Student: What is the target, and where is its site?

Tutor: It is a DUF4369 domain-containing protein from Nibrella. The site spans strands, loops and helices, with several arginines among hydrophobic and polar patches.

Student: The target sequence is: MRRYFQTYLLTAGFALLTSAVSAQHTYQLRSTIQGLNQAKIFLRKQDNNNARVLTVDTTRAQNGTFSFRRAIPEIDFYTVSVEGVPGQTSFIWDHDVVLTGDTKDLRTAEVAGSPLTDEWKKFQTEVDLPYRDQLMTLYNARQQSPANTAVAERVANEEKRLKQEQMQKVQQYIRTNRTSLLSLFLLNSHWTAFSKADAKALYDQLDPTFRTHSVAKRLERQLW

The starting minibinder, of 83 residues, is: MKKEELIKKLKKLLKKVRKIIDDDDEFKKKPLKKMMKILSKPDLTKKDFKEVLEIFKDYLDGLFIDYDIEQEIEEALFELESI

Computed backbone of the complex, before any changes:
């Protein structure tokens, strides 16, 4: 009788553990900020239902160090900013991470330990930055001849061409990286620069396991 | 771009950004109010535009939002740097 009773109790305990394990991801962010002593630290996230940027947690730095540890519902972008420090840094919280920065400017901070953040930074360097540099050259040329309507027209036409070419590279990235969450995020942030038909086609190719993500739900509301 | 046109464009952009900031985020709201106050002066100096540029860089650069709004932010930064 006691062996059967213990067997039933173990089965019930296993079912409870299974329910708890299905909840969410728990990650840690640890940070050291050079030149910082004590300050309030803000952790922010865009709400994918309404596009507002919310403060989702706060802590205080001591001796320039702080940490966040959170159960998060899904992998997504987060932003760290520091009271009294210029700039902010964003990352995709898909692992435990280490943030290192400097009070001169948090835009130069680095986040280590996140494969999706590394992929995102690589995308920025290879796709975004070259077009940003070319656009800056165009805008400087326009400023050098501000009253010249022929220069203004050439700059506008070249700007349109460069932005179209950049968007073609974004679409190509999404098309070739269908199992990366970064592709879902890039579609969400860029689709208004595509046709709605092209955006739907890109969405339909993405890994169907992404359909439960709140970014995917936002896209579905906008596209359909 | 003319100075008056840039001021109008910046004010419109700041109003868009204000709508996406959490209502209880005083850390973000104070810099937006300060920029709007500077831009509302009757005769802006080059120092005024430089101050707006530095605040803009500190609080608006690097926001991850829709591409169209990020492009407006980037264009505004380029225009401010050209003054």
């Amino acid at each position: 009788m006691r062996r059967y009773f213990q067997t039933y109790l173990l089965t019930a305990g296993f079912a409870l553990l299974t329910s708890a394990v299905s909840a969410q991801h728990t990650y840690q962010l640890r940070s050291t900020i050079q030149g910082l002593n004590q300050a309030k630290i803000f952790l922010r996230k865009q709400d994918n239902n309404n596009a507002r940027v919310l403060t989702v947690d706060t802590t205080r730095a001591q001796n320039g160090t702080f940490s966040f540890r959170r159960a998060i519902p899904e992998i997504d972008f987060y932003t760290v900013s520091v009271e009294g420090v210029p700039g902010q840094t964003s990352f995709i919280w898909d692992h435990d991470v280490v943030l290192t920065g400097d009070t001169k400017d948090l835009r130069t901070a680095e986040v280590a330990g996140s494969p999706l953040t590394d992929e995102w930074k690589k995308f920025q360097t290879e796709v975004d930055l070259p077009y940003r540099d070319q656009l800056m050259t165009l805008y400087n040329a326009r400023q050098q001849s501000p009253a010249n309507t022929a220069v203004a027209e050439r700059v506008a036409n070249e700007e349109k061409r460069l932005k179209q070419e950049q968007m073609q590279k974004v679409q190509q990235y999404i098309r070739t990286n269908r199992t990366s969450l970064l592709s879902l995020f890039l579609l969400n942030s860029h689709w208004t620069a595509f046709s709605k038909a092209d955006a739907k086609a890109l969405y339909d190719q993405l890994d169907p396991t992404f359909r439960t993500h709140s970014v995917a739900k936002r896209l579905e509301r906008q596209l359909w | 771009m003319k100075k008056e046109e840039l001021i109008k464009k910046l004010k419109k952009l700041l109003k868009k950004v204000r709508k996406i900031i959490d209502d209880d985020d005083e850390f973000k709201k104070k810099p937006l109010k300060k920029m709007m106050k500077i831009l509302s002066k009757p005769d802006l100096t080059k120092k005024d535009f430089k101050e707006v540029l530095e605040i803009f860089k500190d609080y608006l650069d690097g926001l991850f939002i829709d591409y169209d709004i990020e492009q407006e932010i980037e264009e505004a930064l380029f225009e401010l740097e050209s003054i």

How are mutations judged?

Tutor: Each round is compared with the parent, the best design so far. All structures and outcomes are computed, with no affinity measurements behind them.

Student: Can Ile20Arg + Glu81Ile be regarded as beneficial for engaging the target?

Tutor: Yes, it is predicted to be beneficial, and becomes the parent. In binder helix 1, Arg20 keeps the backbone hydrogen bond to target Val53 and adds packing against Ala51, despite nearby target Arg218. Binder position 81, in helix 4, hardly reaches the target either way. Arg20 seems the likelier contributor, but neither mutation is isolated.

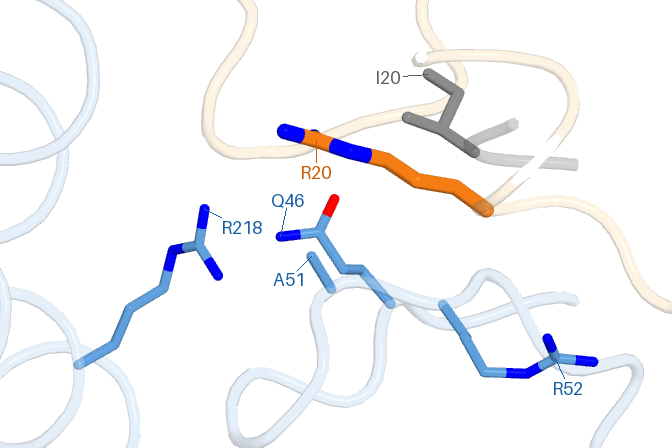
Ile20Arg near target Gln46, Ala51 and Arg218, with the old side chain gray, the new one orange and target residues blue. These views use one predicted model apiece and draw its polar contacts as dashes; the text counts only contacts that most of the models share.

Student: Is Gln71Lys + Glu75Asp + Phe78Tyr likely to strengthen binding?

Tutor: No, predicted binding is far weaker. All three lie in binder helix 4. The shorter Asp75 still hydrogen-bonds to target Tyr131 but loses the Lys163 salt bridge and packing against Tyr131 and Leu135, suggesting that reach matters. Binder Lys71 meets target Tyr131 and Gln166, while the ring at 78 leaves target Arg132.

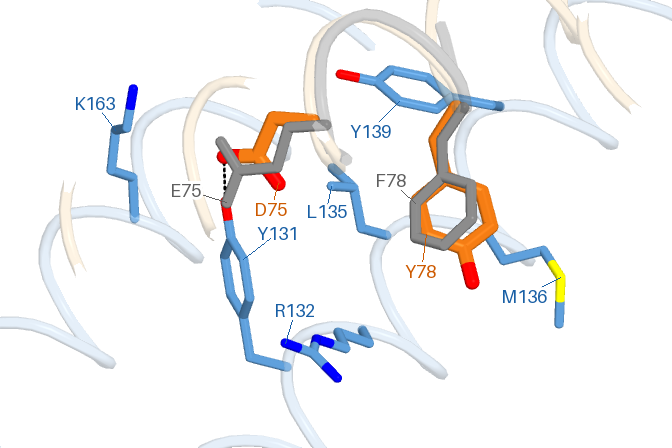
Glu75Asp + Phe78Tyr beside target Tyr131, Arg132, Leu135 and Lys163.

Student: Is the Asp61Glu + Phe78Leu + Glu79Arg variant predicted to bind more strongly?

Tutor: Yes, it appears to, and it becomes the parent. In helix 4, binder Glu79 faces a like charge, target Glu159; Arg79 makes that a salt bridge, plausibly helping. Binder Leu78 still rests against target Met136 and Tyr139, and binder loop residue Glu61 keeps its backbone bond to target Gln88.

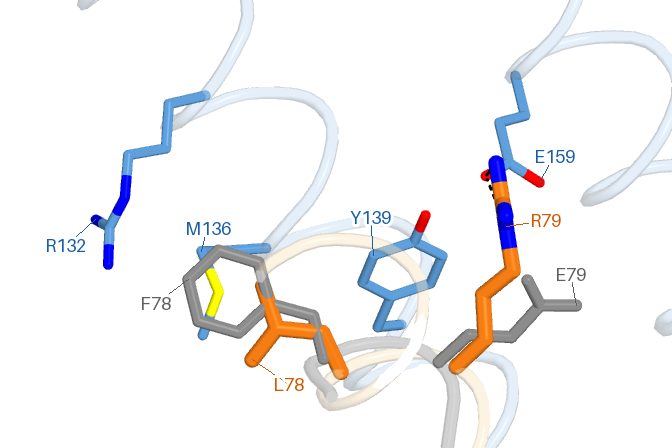
Phe78Leu + Glu79Arg with target Met136, Tyr139 and Glu159.

Student: What does Leu63Thr + Phe64Leu do to affinity?

Tutor: It raises predicted affinity, so both are carried forward. In the binder loop before helix 4, Thr63 stays against target Val53 and adds a hydrogen bond to Gln88, which may outweigh binder Leu64 nearly losing touch with that valine. Binder Arg20 also gains hydrogen bonds to target Gln46 and the Ala51 backbone.

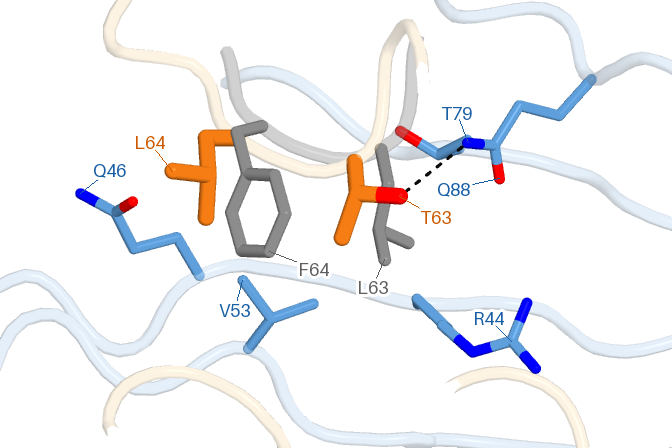
Leu63Thr + Phe64Leu near target Val53 and Gln88.

Student: How does Arg20Leu + Asp25Tyr alter the interaction?

Tutor: The modelled interaction is greatly diminished. Leucine packs against target Ala51 and Arg52 but cannot make arginine's side-chain hydrogen bonds. In the binder loop after helix 1, Tyr25 gives up the salt bridge to target Arg44 and finds no lasting replacement.

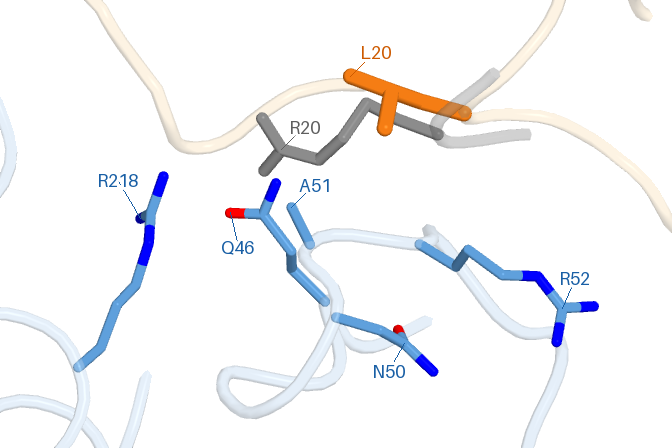
Arg20Leu beside target Gln46, Ala51 and Arg52.

Student: After Lys28Ile + Leu78Phe + Arg79Lys, does the binder bind more or less avidly?

Tutor: Less avidly, the prediction suggests. In binder helix 2, Ile28 removes a positive charge near target Arg44 but forfeits a hydrogen bond to Gln88. Binder positions 78 and 79 keep their partners, so that bond may matter, though binder Arg20 loses hydrogen bonds too.

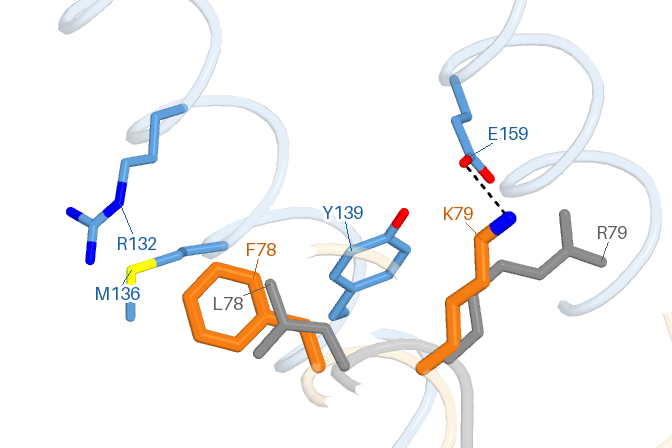
Leu78Phe + Arg79Lys with target Met136, Tyr139 and Glu159.

Student: Can Lys19Glu + Asp68Gln be considered beneficial?

Tutor: No, it is predicted to be inconsequential, and the parent stays. Early in binder helix 4, Gln68 trades a hydrogen bond with target Thr192 for one with Lys163. In binder helix 1, Glu19 gains a backbone bond to target Arg52. Hydrogen bonds lost by binder Arg20 may offset the gains.

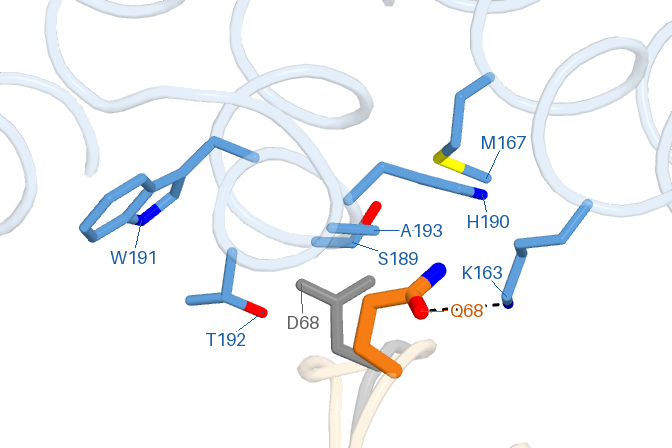
Asp68Gln near target Lys163, Ser189 and Thr192.

Student: Is Asp25Tyr + Asp58Thr likely to strengthen binding?

Tutor: No, it is expected to weaken it. Binder position 25 loses its salt bridge to target Arg44. In binder helix 3, Thr58 keeps contact with target Pro86 and Gly87 but has no charge to pair with Arg107.

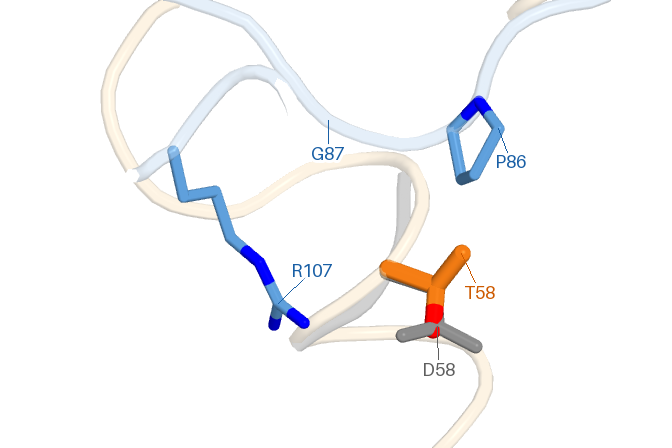
Asp58Thr beside target Pro86, Gly87 and Arg107.

Student: Is the Lys57Met + Glu75Leu variant predicted to bind more strongly?

Tutor: No, it appears comparable, and is not kept. Binder Leu75 exchanges polar bonds to target Tyr131 and Lys163 for packing against Tyr139 and Glu159. Binder Met57, in helix 3, keeps its backbone bond to target Arg107. Each mutation also removes a like-charge pairing, with target Glu159 and Arg132 respectively, which may compensate.

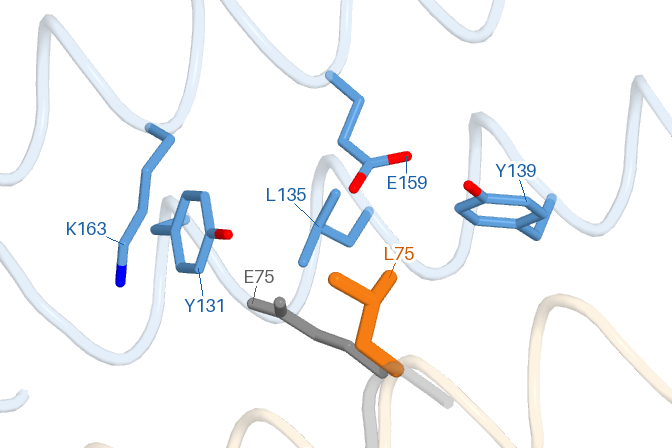
Glu75Leu among target Tyr131, Tyr139, Glu159 and Lys163.

Student: What does Arg20Leu + Ser82Gly do to affinity?

Tutor: It reduces computed affinity. Leucine again lacks the hydrogen bonds to target Gln46 and Ala51. Late in binder helix 4, glycine gives up most of serine's contact with target Tyr139 and Arg142, and might loosen the helix.

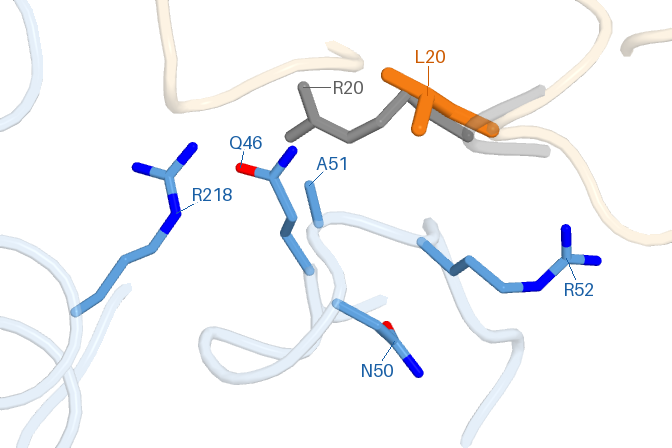
Arg20Leu near target Gln46, Ala51 and Arg218.

Student: How does Leu60Phe + Asp68His change the interaction?

Tutor: It is diminished in the prediction. In binder helix 3, Phe60 loses the backbone bond to target Gln88, while binder His68 retains the bonds to target Ser189 and Thr192. The loop between them loses packing against target Val53 and Phe77, so it may be seated less well.

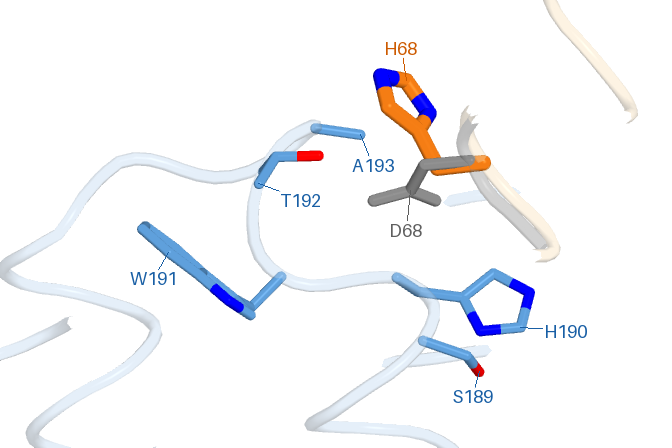
Asp68His beside target Ser189, Thr192 and Ala193.

Student: After Arg20Glu + Phe27Met + Tyr67Gly, is binding more or less avid?

Tutor: Less avid, as modelled. Binder Glu20 loses arginine's side-chain hydrogen bonds, and Met27, in helix 2, leaves target Phe42 and Glu83 for Gly84 and Val85. In binder helix 4, Gly67 has no ring to lay against target Asp128, Ser189 and His190. Any of these could contribute.

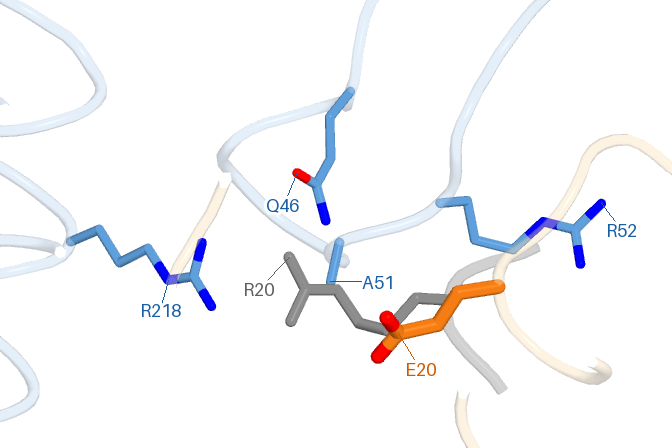
Arg20Glu with target Gln46, Ala51 and Arg218.

Student: Can Asp22Met + Asp25Leu be regarded as beneficial?

Tutor: No, it is predicted to be highly detrimental. These binder loop aspartates form salt bridges with target Arg52 and Arg44, respectively. Methionine only grazes the first arginine, and leucine lies against the second, apparently poor substitutes for complementary charge.

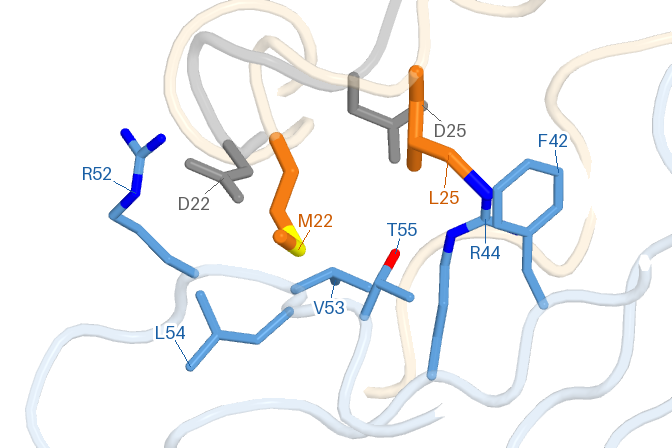
Asp22Met + Asp25Leu near target Arg44, Arg52 and Leu54.

Student: Is Asp66Val + Glu75Asp likely to strengthen binding?

Tutor: No, predicted binding weakens. In the binder loop before helix 4, Val66 loses the salt bridge to target Arg218, and binder Asp75 again falls short of target Lys163. The binder also shifts position, making the cause harder to assign.

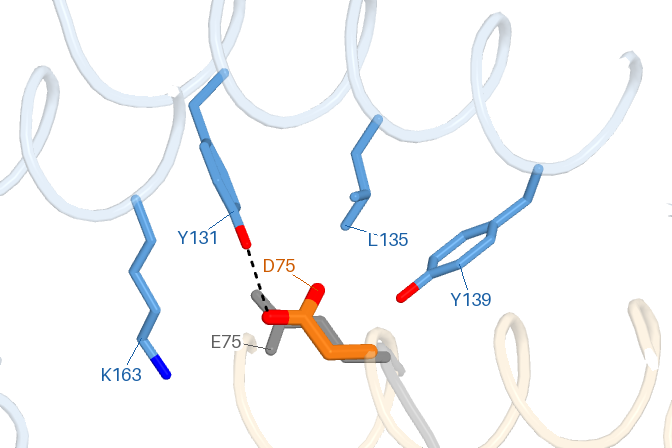
Glu75Asp beside target Tyr131, Leu135 and Lys163.

Student: Is the Ile21Met + Gln71Phe variant predicted to bind more strongly?

Tutor: No, it appears to bind more weakly. Binder Phe71 swaps a hydrogen bond to target Gln166 for packing against Tyr131. Binder loop residue Met21 gains contacts with target Arg52 and Val53, but binder Asp22 loses its salt bridge. The lost polar bonds may be worth more than the gains.

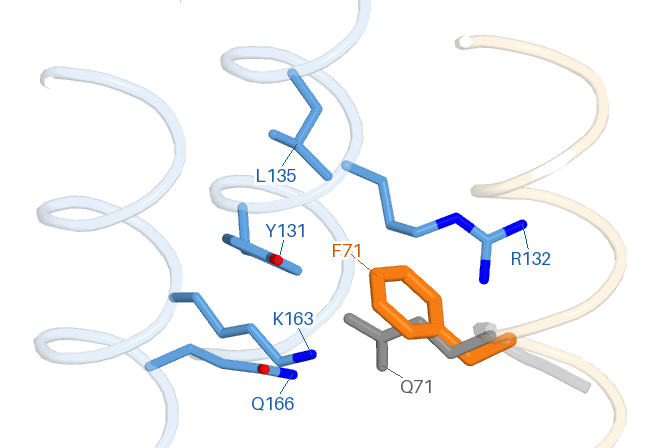
Gln71Phe near target Tyr131 and Gln166.

Student: What does Arg20Gln + Tyr67Lys do to affinity?

Tutor: It lowers expected affinity. Although polar, binder Gln20 does not reproduce the hydrogen bonds to target Gln46 and Ala51. Binder Lys67 still touches target Ser189 but loses Asp128, Gln166 and His190, suggesting that a flexible chain replaces the ring poorly.

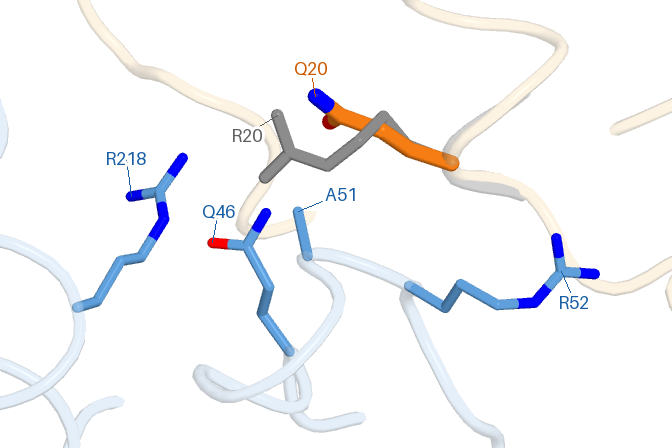
Arg20Gln with target Gln46, Ala51 and Arg52.

Student: How does Arg20Thr + Ile81Val alter the interaction?

Tutor: The computed interaction is diminished. Neither new residue keeps a stable hold on the target. The binder shifts, and its Asp25 loses the salt bridge to target Arg44. Since binder Ile81 makes little contact anyway, losing the arginine seems the likelier cause.

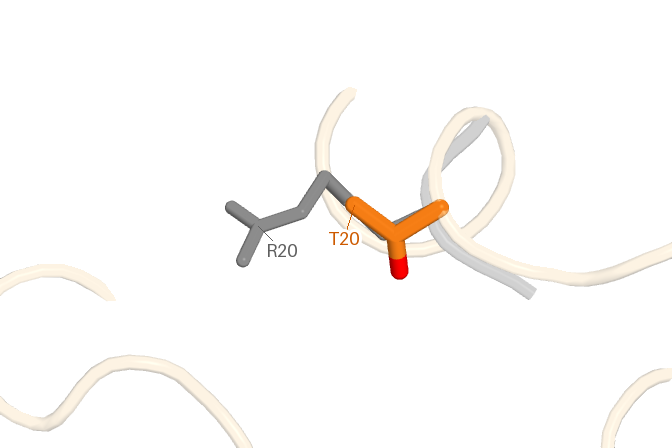
Arg20Thr, with the old binder laid onto the new pose.

Student: After Lys57Pro + Asp68Asn, does the binder bind more or less avidly?

Tutor: Far less avidly, by prediction. Binder Pro57 loses the backbone bond to target Arg107 and may distort helix 3, since proline lacks an amide hydrogen. Binder Asn68 keeps its bonds to target Ser189 and Thr192, so the local contacts alone hardly explain so large a drop.

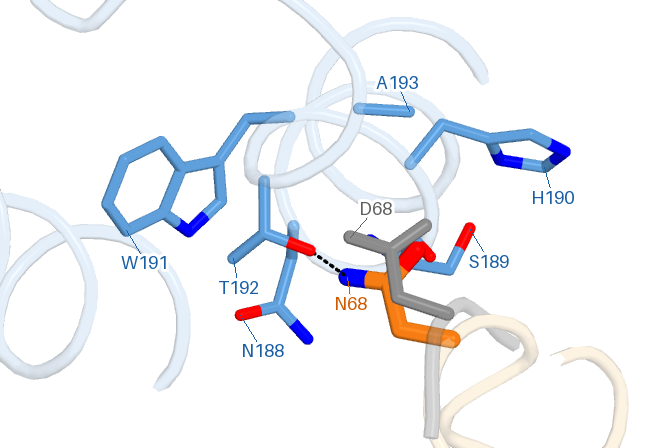
Asp68Asn beside target Ser189, His190 and Thr192.

Student: Which design is best overall?

Tutor: The parent from round four, carrying Ile20Arg + Asp61Glu + Leu63Thr + Phe64Leu + Phe78Leu + Glu79Arg + Glu81Ile. It is predicted to bind far better than the start, with a confidently modelled interface.

Its sequence is: MKKEELIKKLKKLLKKVRKRIDDDDEFKKKPLKKMMKILSKPDLTKKDFKEVLEIFKDYLEGTLIDYDIEQEIEEALLRLISI

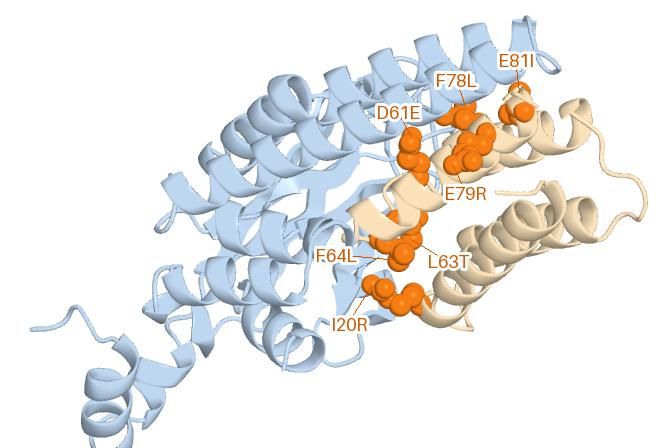
The final complex, with the target pale blue, the binder pale orange and side chains that differ from the start as orange spheres.

Student: What does this target want from a binder?

Tutor: The mutations come in groups, so individual preferences are inferences. The predictions favor acids facing the target's arginines: binder Asp22, Asp25, Asp58 and Asp66 pair with target Arg52, Arg44, Arg107 and Arg218, respectively. They also favor hydrogen-bond donors, with the long binder Arg20 reaching target Gln46 and Ala51, and binder Lys28 and Thr63 meeting target Gln88.

Along binder helix 4, they favor aromatic Tyr67 against target Ser189 and His190, polar Gln71 by target Gln166, hydrophobic Leu78 on target Met136 and Tyr139, and positive Arg79 opposite target Glu159. Binder position 75 suits a glutamate that reaches target Lys163, though leucine is tolerated alongside Lys57Met.

The predictions disfavor variants that replace binder Arg20 or Tyr67, shorten Glu75 to aspartate, put proline in helix 3, or trade the loop aspartates for hydrophobic side chains.